# Minibinder design against a Cro/CI family transcriptional regulator

The target is a Cro/CI family transcriptional regulator from Planctomycetia.

Target sequence: MTADLNQQLGATIRQNRVLLGLSQEALGKRIGVTFQQIQKYEKGKNQVSLTTLVRLAEAFETTVGELVESALGKEKPESGGLSNRQMLELQKRLAKLKPHQLRGIKLLVHNLVDETD

Starting binder sequence: SKMEEILRVAKEYGFNLTQIALLGAPVLESEEALEEFEEYIKERVKSGEIKGYDEEDVEVAFNIARSVRRSL

Here is the predicted structure of the unmutated complex.
């Protein structure tokens, strides 16, 4: 039997939200629902309407089709749970870091990998 | 500790949870150290020190970081 689609979609919503660095409250504000409703969607407790799927896809900068395909299991374990699109999006997000954020990352990396640490 | 410094810098510079995990993955070269960092972050989410995320979010973020590292 296929796993509960609501739970599969909920996991996909959470993955995309976390990938983009959004809190549940921030995502809720983007699509016009409360953070409690986002929590219920992510846990698979509420069914997600087509209108809500469209808003989620827009917020995630993807399509409804890609979102549904992810929920239906196109993300097989062989890749560790990330699609090629998600990986490219991560790289694009890293490239958009503000200069002070990039300086912070550089400092942290140097401090952590320095043998004299 | 290094984990406390990572969190302090992340808060100062406004890094999101995925960015914090991506910083840890290349610097904490053993999976054991990365798991320890993941648990450290989970404790701070549970305590309310890190807001807007829950423990499952931390698991997702660290799994993303592991996947990116393996793909590089």
């Amino acid at each position: 039997m296929t796993a509960d689609l609501n739970q599969q979609l909920g996991a996909t919503i959470r993955q995309n939200r976390v990938l983009l660095g959004l809190s549940q409250e921030a995502l809720g504000k983007r699509i016009g629902v409360t953070f409690q409703q986002i929590q219920k969607y992510e846990k698979g407790k509420n069914q997600v309407s087509l209108t809500t799927l469209v808003r989620l896809a827009e917020a995630f900068e993807t399509t409804v089709g890609e979102l549904v395909e992810s929920a239906l299991g196109k993300e097989k374990p062989e890749s560790g749970g990330l699609s090629n699109r998600q990986m490219l999006e991560l790289q694009k997000r890293l490239a958009k870091l503000k200069p002070h954020q990039l300086r912070g990352i550089k400092l942290l990396v140097h401090n952590l990998v320095d043998e004299t640490d | 500790s290094k984990m406390e410094e990572i969190l302090r810098v992340a808060k100062e510079y406004g890094f999101n949870l995925t960015q914090i995990a991506l910083l840890g993955a290349p610097v904490l070269e053993s999976e054991e150290a990365l798991e320890e960092f993941e648990e450290y972050i989970k404790e701070r989410v549970k305590s309310g020190e890190i807001k807007g995320y829950d423990e499952e979010d931390v698991e997702v973020a660290f799994n993303i970081a592991r996947s990116v590292r393996r793909s590089l």

All structures here are computed, and the effect of each replacement is inferred from a predicted interface rather than measured.

1. The candidate changes binder glutamine 19 to glutamate, in helix 2, and predicted affinity rises sharply. The starting design cannot be placed reliably on the target, whereas Glu19 forms a salt bridge with target Arg93. Glutamate is about the size of glutamine, so its negative charge probably supplies the anchor. This becomes the best design so far.

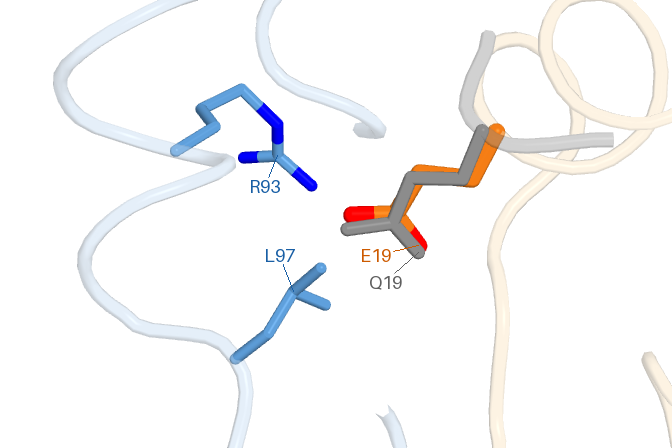
Glutamine 19 to glutamate near target Arg93 and Leu97, with the old side chain gray, the new one orange and target residues blue. Here and below, any dashes link polar atoms that lie close in one sampled model; the text counts only contacts that most of the models share.

2. Changing phenylalanine 15 to asparagine, leucine 23 to glycine, glycine 52 to tyrosine and aspartate 54 to tyrosine is computed to be strongly unfavorable. No reliable binding mode remains. Previously, binder Phe15 lay against target Gln101 and Ile105, Leu23 against Ile105 and Leu108, Gly52 grazed Ser23 and Gln24, and Asp54 paired with Arg14. Removing hydrophobic cover from Ile105 is a plausible cause, but the replacements cannot be separated. All are dropped.

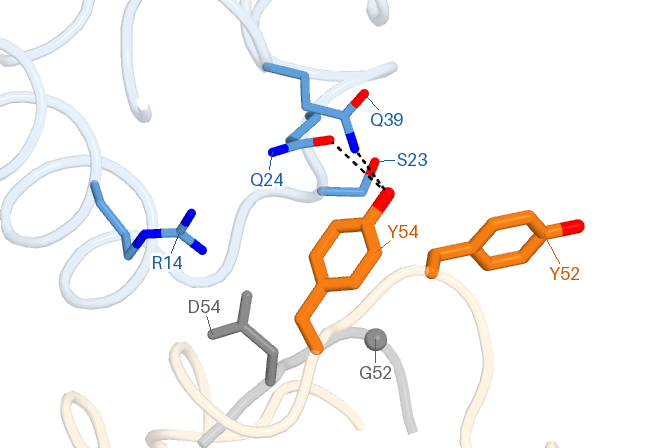
Aspartate 54 to tyrosine and glycine 52 to tyrosine, with target Arg14, Ser23, Gln24 and Gln39.

3. With phenylalanine 15 to leucine, threonine 18 to phenylalanine, glutamate 19 to lysine and leucine 23 to isoleucine, the modelled interface deteriorates. The binder shifts, and its Lys19 and Ile23 find no stable partner, while Leu15 keeps target Gln101 but loses Ile105. Binder Phe18 trades a hydrogen bond to the target's Val18 backbone for packing against Val18 and Leu19. Reversing the charge that paired with target Arg93 probably contributes, and the set is discarded.

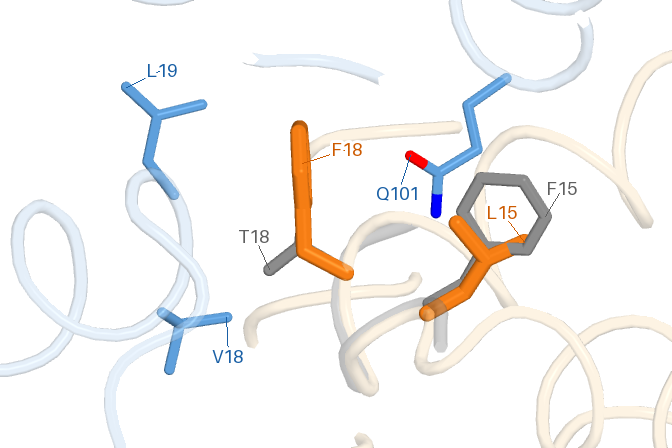
Phenylalanine 15 to leucine and threonine 18 to phenylalanine near target Val18, Leu19 and Gln101, with the old binder overlaid on the new pose.

4. Leucine 23 to valine, in helix 2, leaves predicted affinity about the same. Leucine rests against target Ile105 and Leu108, which the shorter valine only brushes, so close packing here appears dispensable. The best design so far keeps leucine.

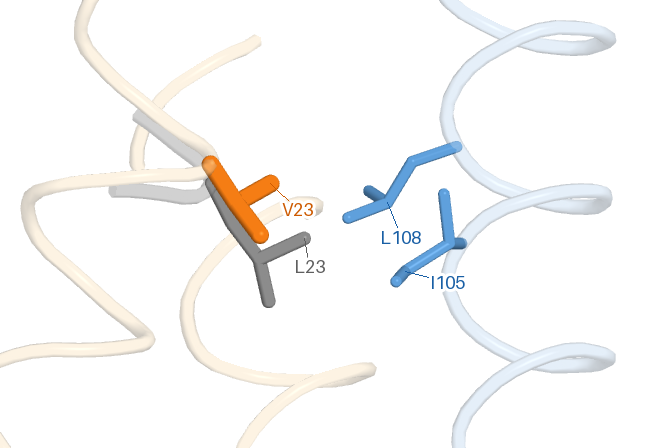
Leucine 23 to valine beside target Ile105 and Leu108.

5. This candidate combines glutamate 5 to leucine, leucine 22 to valine, aspartate 57 to tyrosine and valine 68 to tryptophan, and predicted affinity falls steeply. The binder no longer has a dependable placement. Its Glu5 had contacted target Leu108 and Leu112, Leu22 had met Leu90, and Val68 had grazed Leu82 and Leu90. Binder Asp57 had formed salt bridges with target Arg14 and Arg17, which tyrosine cannot make. That loss may matter, although no single cause is isolated. None is kept.

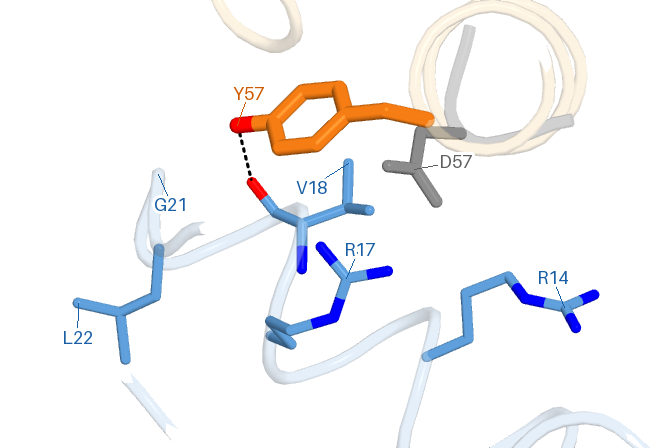
Aspartate 57 to tyrosine, with target Arg14, Arg17, Val18, Gly21 and Leu22.

6. Serine 67 to methionine, in helix 4, is computed to be neutral. The longer side chain keeps target Leu82 and also reaches Gly81, but binder Ile64 loses its own contact with Leu82. Gain and loss may cancel, and methionine is not adopted.

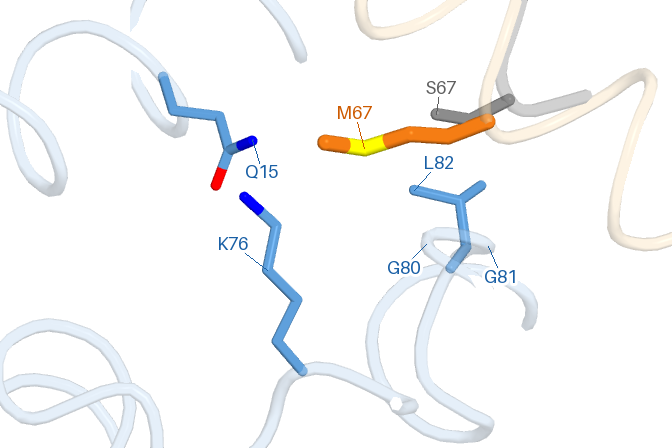
Serine 67 to methionine near target Gly81 and Leu82.

7. When lysine 2, in helix 1, is changed to aspartate, predicted affinity falls. Lysine lies against target Leu112, probably through its hydrocarbon stem, while the short aspartate scarcely reaches it. Binder Glu5 also loses Leu112 and Val9 loses Gly104, although Val27 gains Val109. Helix 1 seems to sit less snugly, and lysine stays.

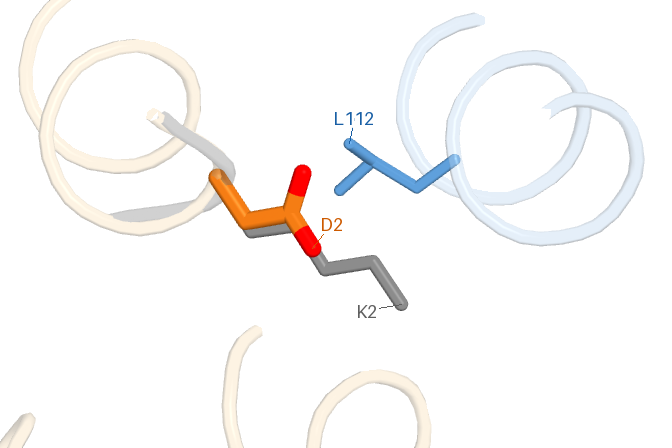
Lysine 2 to aspartate beside target Leu112.

8. Together, valine 9 to isoleucine, glutamate 29 to phenylalanine, glycine 52 to leucine and glutamate 56 to tyrosine are computed to be unfavorable. Binder Ile9 meets target Gly104 and Leu108 as valine did, position 29 stays off the interface, and position 52 still only skims Ser23 and Gln24. The clearest difference is that Tyr56 touches target Arg14 without glutamate's salt bridge, which may explain the decline. The candidate is set aside.

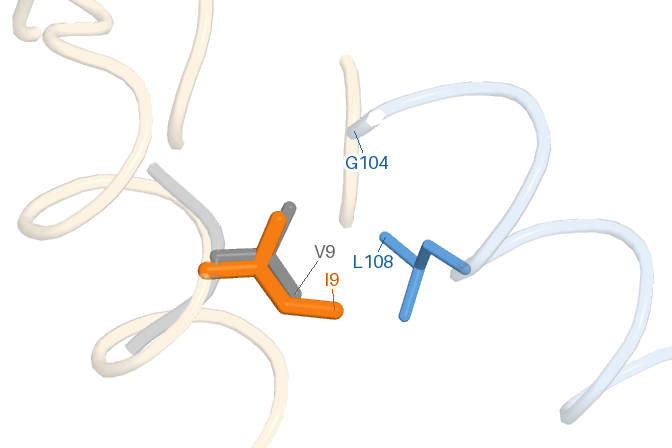
Valine 9 to isoleucine beside target Gly104 and Leu108.

9. With valine 27 to leucine and tyrosine 53 to tryptophan, the modelled interface improves. In helix 2, binder position 27 moves its contact from target Leu112 to Leu108. In a binder loop, Trp53 gives up tyrosine's hydrogen bond to the target's Gly21 backbone and spreads across Gly21, Leu22 and Ser23. The broad ring may suit this target loop, though either replacement could be responsible. Both enter the best design so far.

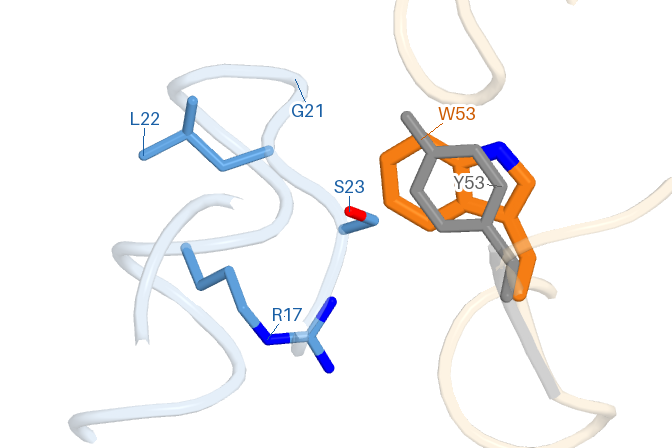
Tyrosine 53 to tryptophan, with target Arg17, Gly21, Leu22 and Ser23.

10. The replacements are lysine 2 to arginine, tyrosine 13 to valine, threonine 18 to phenylalanine and serine 71 to leucine, and predicted affinity falls. In a shifted pose, binder Arg2 pairs with target Glu115 and Leu71 settles against Met87. However, Val13 meets Gln101 instead of the His100, Arg103 and Gly104 that tyrosine covered. Hydrogen bonds from binder Thr18, Glu5 and Gly14 to target Val18, Asn111 and Gln101, respectively, also disappear. The new contacts apparently do not compensate, and nothing is carried forward.

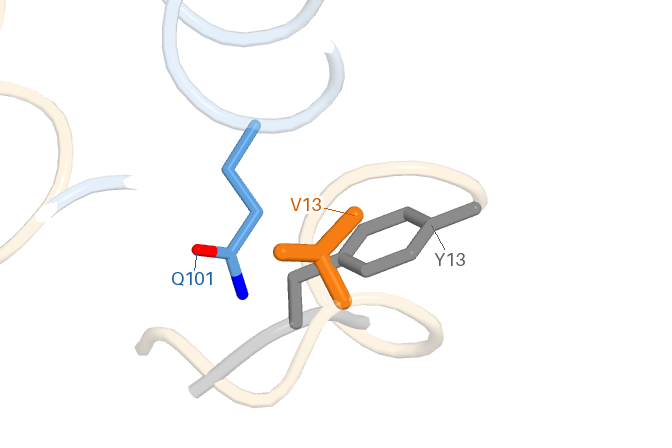
Tyrosine 13 to valine near target Gln101, with the old binder overlaid on the new pose.

11. Glutamate 5 to aspartate, in helix 1, is computed to be unfavorable. Glutamate hydrogen-bonds to target Asn111 and leans on Leu112. Aspartate, one carbon shorter, does neither and puts its negative charge near target Glu115, although binder Ile6 gains Leu108. Since the charge is unchanged, reach seems to matter. Glutamate is retained.

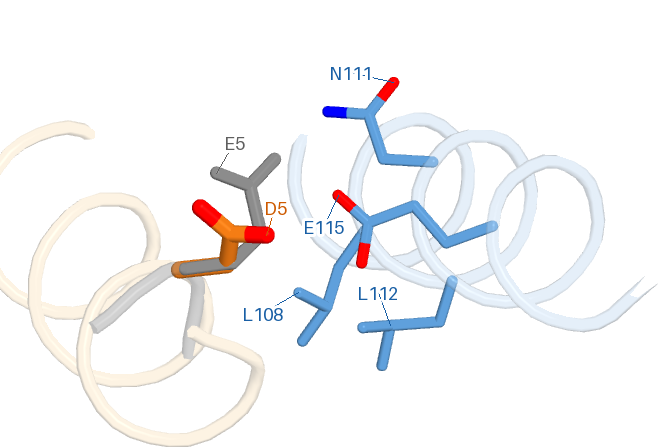
Glutamate 5 to aspartate, with target Leu108, Asn111, Leu112 and Glu115.

12. After lysine 11 to glutamate, asparagine 16 to aspartate, leucine 23 to isoleucine and serine 67 to aspartate, predicted affinity rises. Binder Asp16 keeps asparagine's contact with target Gly21 and adds a salt bridge to Arg93, against which Glu19 now also packs. Binder Ile23 retains target Ile105 but not Leu108, Asp67 adds Gly81 to Leu82, and position 11 remains without a partner. Fuller engagement of Arg93 is a likely contributor, though it is not isolated. The whole set joins the best design so far.

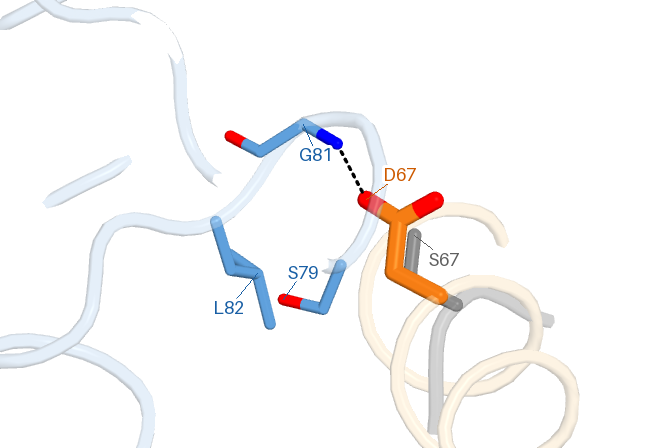
Serine 67 to aspartate near target Ser79, Gly81 and Leu82.

13. The candidate carries glutamate 29 to glycine, glutamate 35 to lysine, serine 47 to asparagine and serine 71 to alanine, and the modelled interface improves. Binder positions 29, 35 and 47 make no lasting target contact before or after, and Ala71 grazes target Met87 as serine did. Binder Leu27 gains target Val109, but the contacts do not otherwise explain the result. This is now the best design so far.

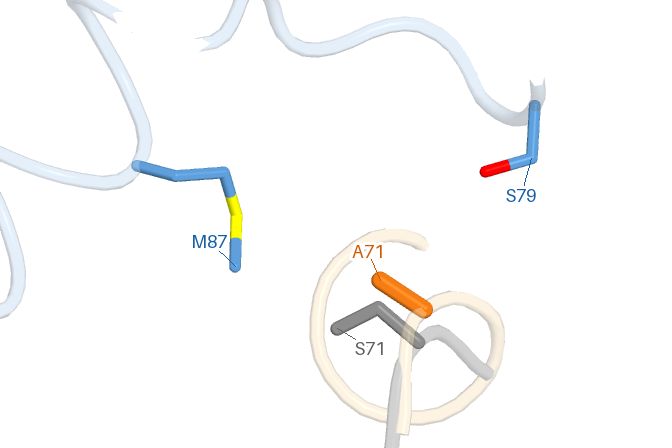
Serine 71 to alanine near target Ser79 and Met87.

14. Aspartate 16 to serine, in the loop before helix 2, is computed to be strongly unfavorable. The salt bridge with target Arg93 disappears, and serine makes only glancing contact with it and Gly21. Binder Glu19 stops packing against Arg93, and Tyr13 loses target Arg103 while gaining Gln101. This lone replacement suggests that the carboxylate both holds Arg93 and helps position its neighbors. Aspartate stays.

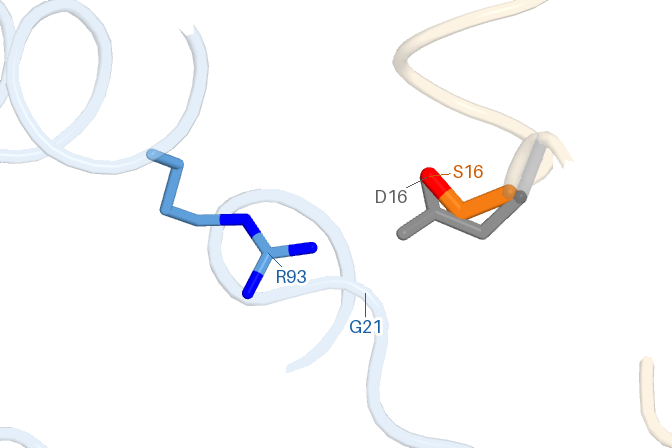
Aspartate 16 to serine between target Gly21 and Arg93.

15. With glutamate 5 to arginine and phenylalanine 15 to tyrosine, the modelled interface deteriorates markedly. Binder Arg5 keeps target Leu112 and gains a salt bridge with Glu115, but loses Leu108 and the hydrogen bond to Asn111. Tyr15 keeps only Ile105, where phenylalanine also met Leu97 and Gln101, perhaps because the added hydroxyl fits poorly. Binder Gly14 loses its hydrogen bond to target Gln101, and Tyr13 loses Arg103. Either replacement could be responsible, and neither is kept.

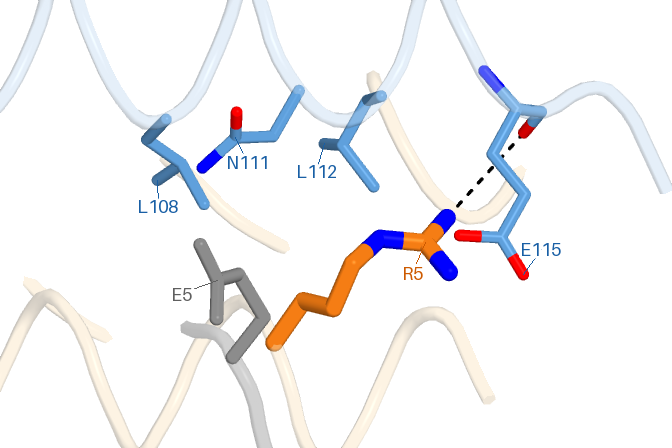
Glutamate 5 to arginine, with target Leu108, Asn111, Leu112 and Glu115.

16. Aspartate 54 to tyrosine, on its own, leaves the modelled interface about as good as before. Binder positions 54 and 56 both lose salt bridges to target Arg14, but the ring finds Gln24 and Gln39, which may compensate. Elsewhere, binder Ile64 gains target Leu90 and Leu27 loses Val109. This suggests that other replacements contributed to the decline in candidate 2, although the background differs. Aspartate is retained.

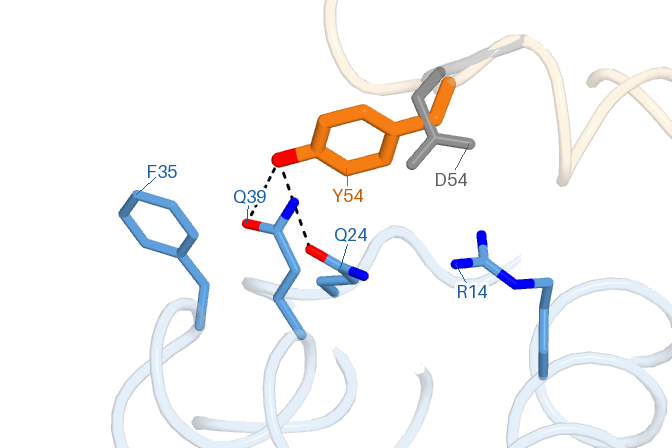
Aspartate 54 to tyrosine, with target Arg14, Gln24, Phe35 and Gln39.

17. Combining valine 9 to isoleucine, tyrosine 13 to valine, aspartate 16 to asparagine and aspartate 67 to serine makes predicted affinity fall sharply. Binder Ile9 loses target Leu108, and Val13 contacts Gln101 in place of His100, Arg103, Gly104 and Leu107. Asn16 offers target Arg93 a hydrogen bond instead of a salt bridge, while Ser67 still meets Leu82. As in candidate 10, binder Glu5 and Gly14 lose their hydrogen bonds. The missing ring and charge may both contribute, and the set is discarded.

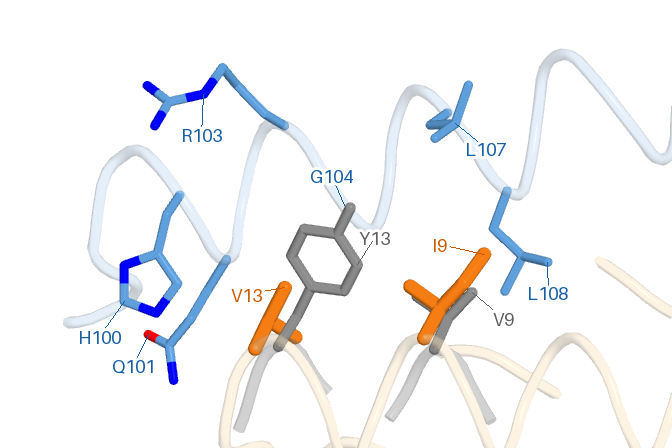
Tyrosine 13 to valine and valine 9 to isoleucine, with target His100, Gln101, Arg103, Gly104, Leu107 and Leu108.

The best design overall is candidate 13, which accumulates the replacements of candidates 1, 9, 12 and 13. Its interface is confidently modelled, and its predicted affinity is far above that of the start.

Final binder sequence: SKMEEILRVAEEYGFDLTEIALIGAPLLGSEEALKEFEEYIKERVKNGEIKGWDEEDVEVAFNIARDVRRAL

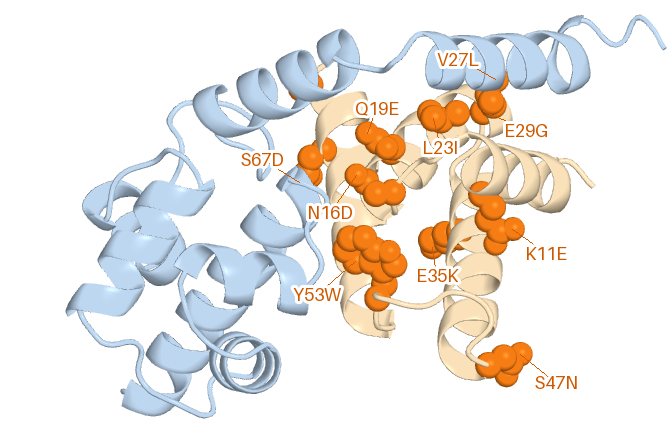
The final complex, with the target pale blue, the binder pale orange and side chains that differ from the start as orange spheres.

The predictions most clearly favor carboxylates at binder positions 16 and 19, facing target Arg93. Along the target helix from His100 to Leu112, they favor the reach of binder Lys2 and Glu5, the rings of Tyr13 and Phe15, and the Gly14 backbone hydrogen bond to Gln101. Aliphatic side chains at binder positions 6, 9, 23 and 27 complete this surface, with some latitude at 23. Support for the two rings comes only from combined replacements.

On the other side of the modelled interface, binder Asp54, Glu56 and Asp57 meet target Arg14, with Asp57 also pairing with Arg17, although position 54 tolerates tyrosine. Binder Thr18 hydrogen-bonds to the target's Val18 backbone, and Trp53 covers Gly21 to Ser23. Binder Val60, Ile64 and Val68 supply hydrophobic contact across target Val18, Leu19, Leu82 and Met87.

The predictions disfavor removing the negative charges facing target Arg93 and shortening binder residue 2 or 5 to aspartate. Less certainly, they disfavor replacing either ring at 13 or 15, or giving up helix 1's existing contacts for a salt bridge to target Glu115.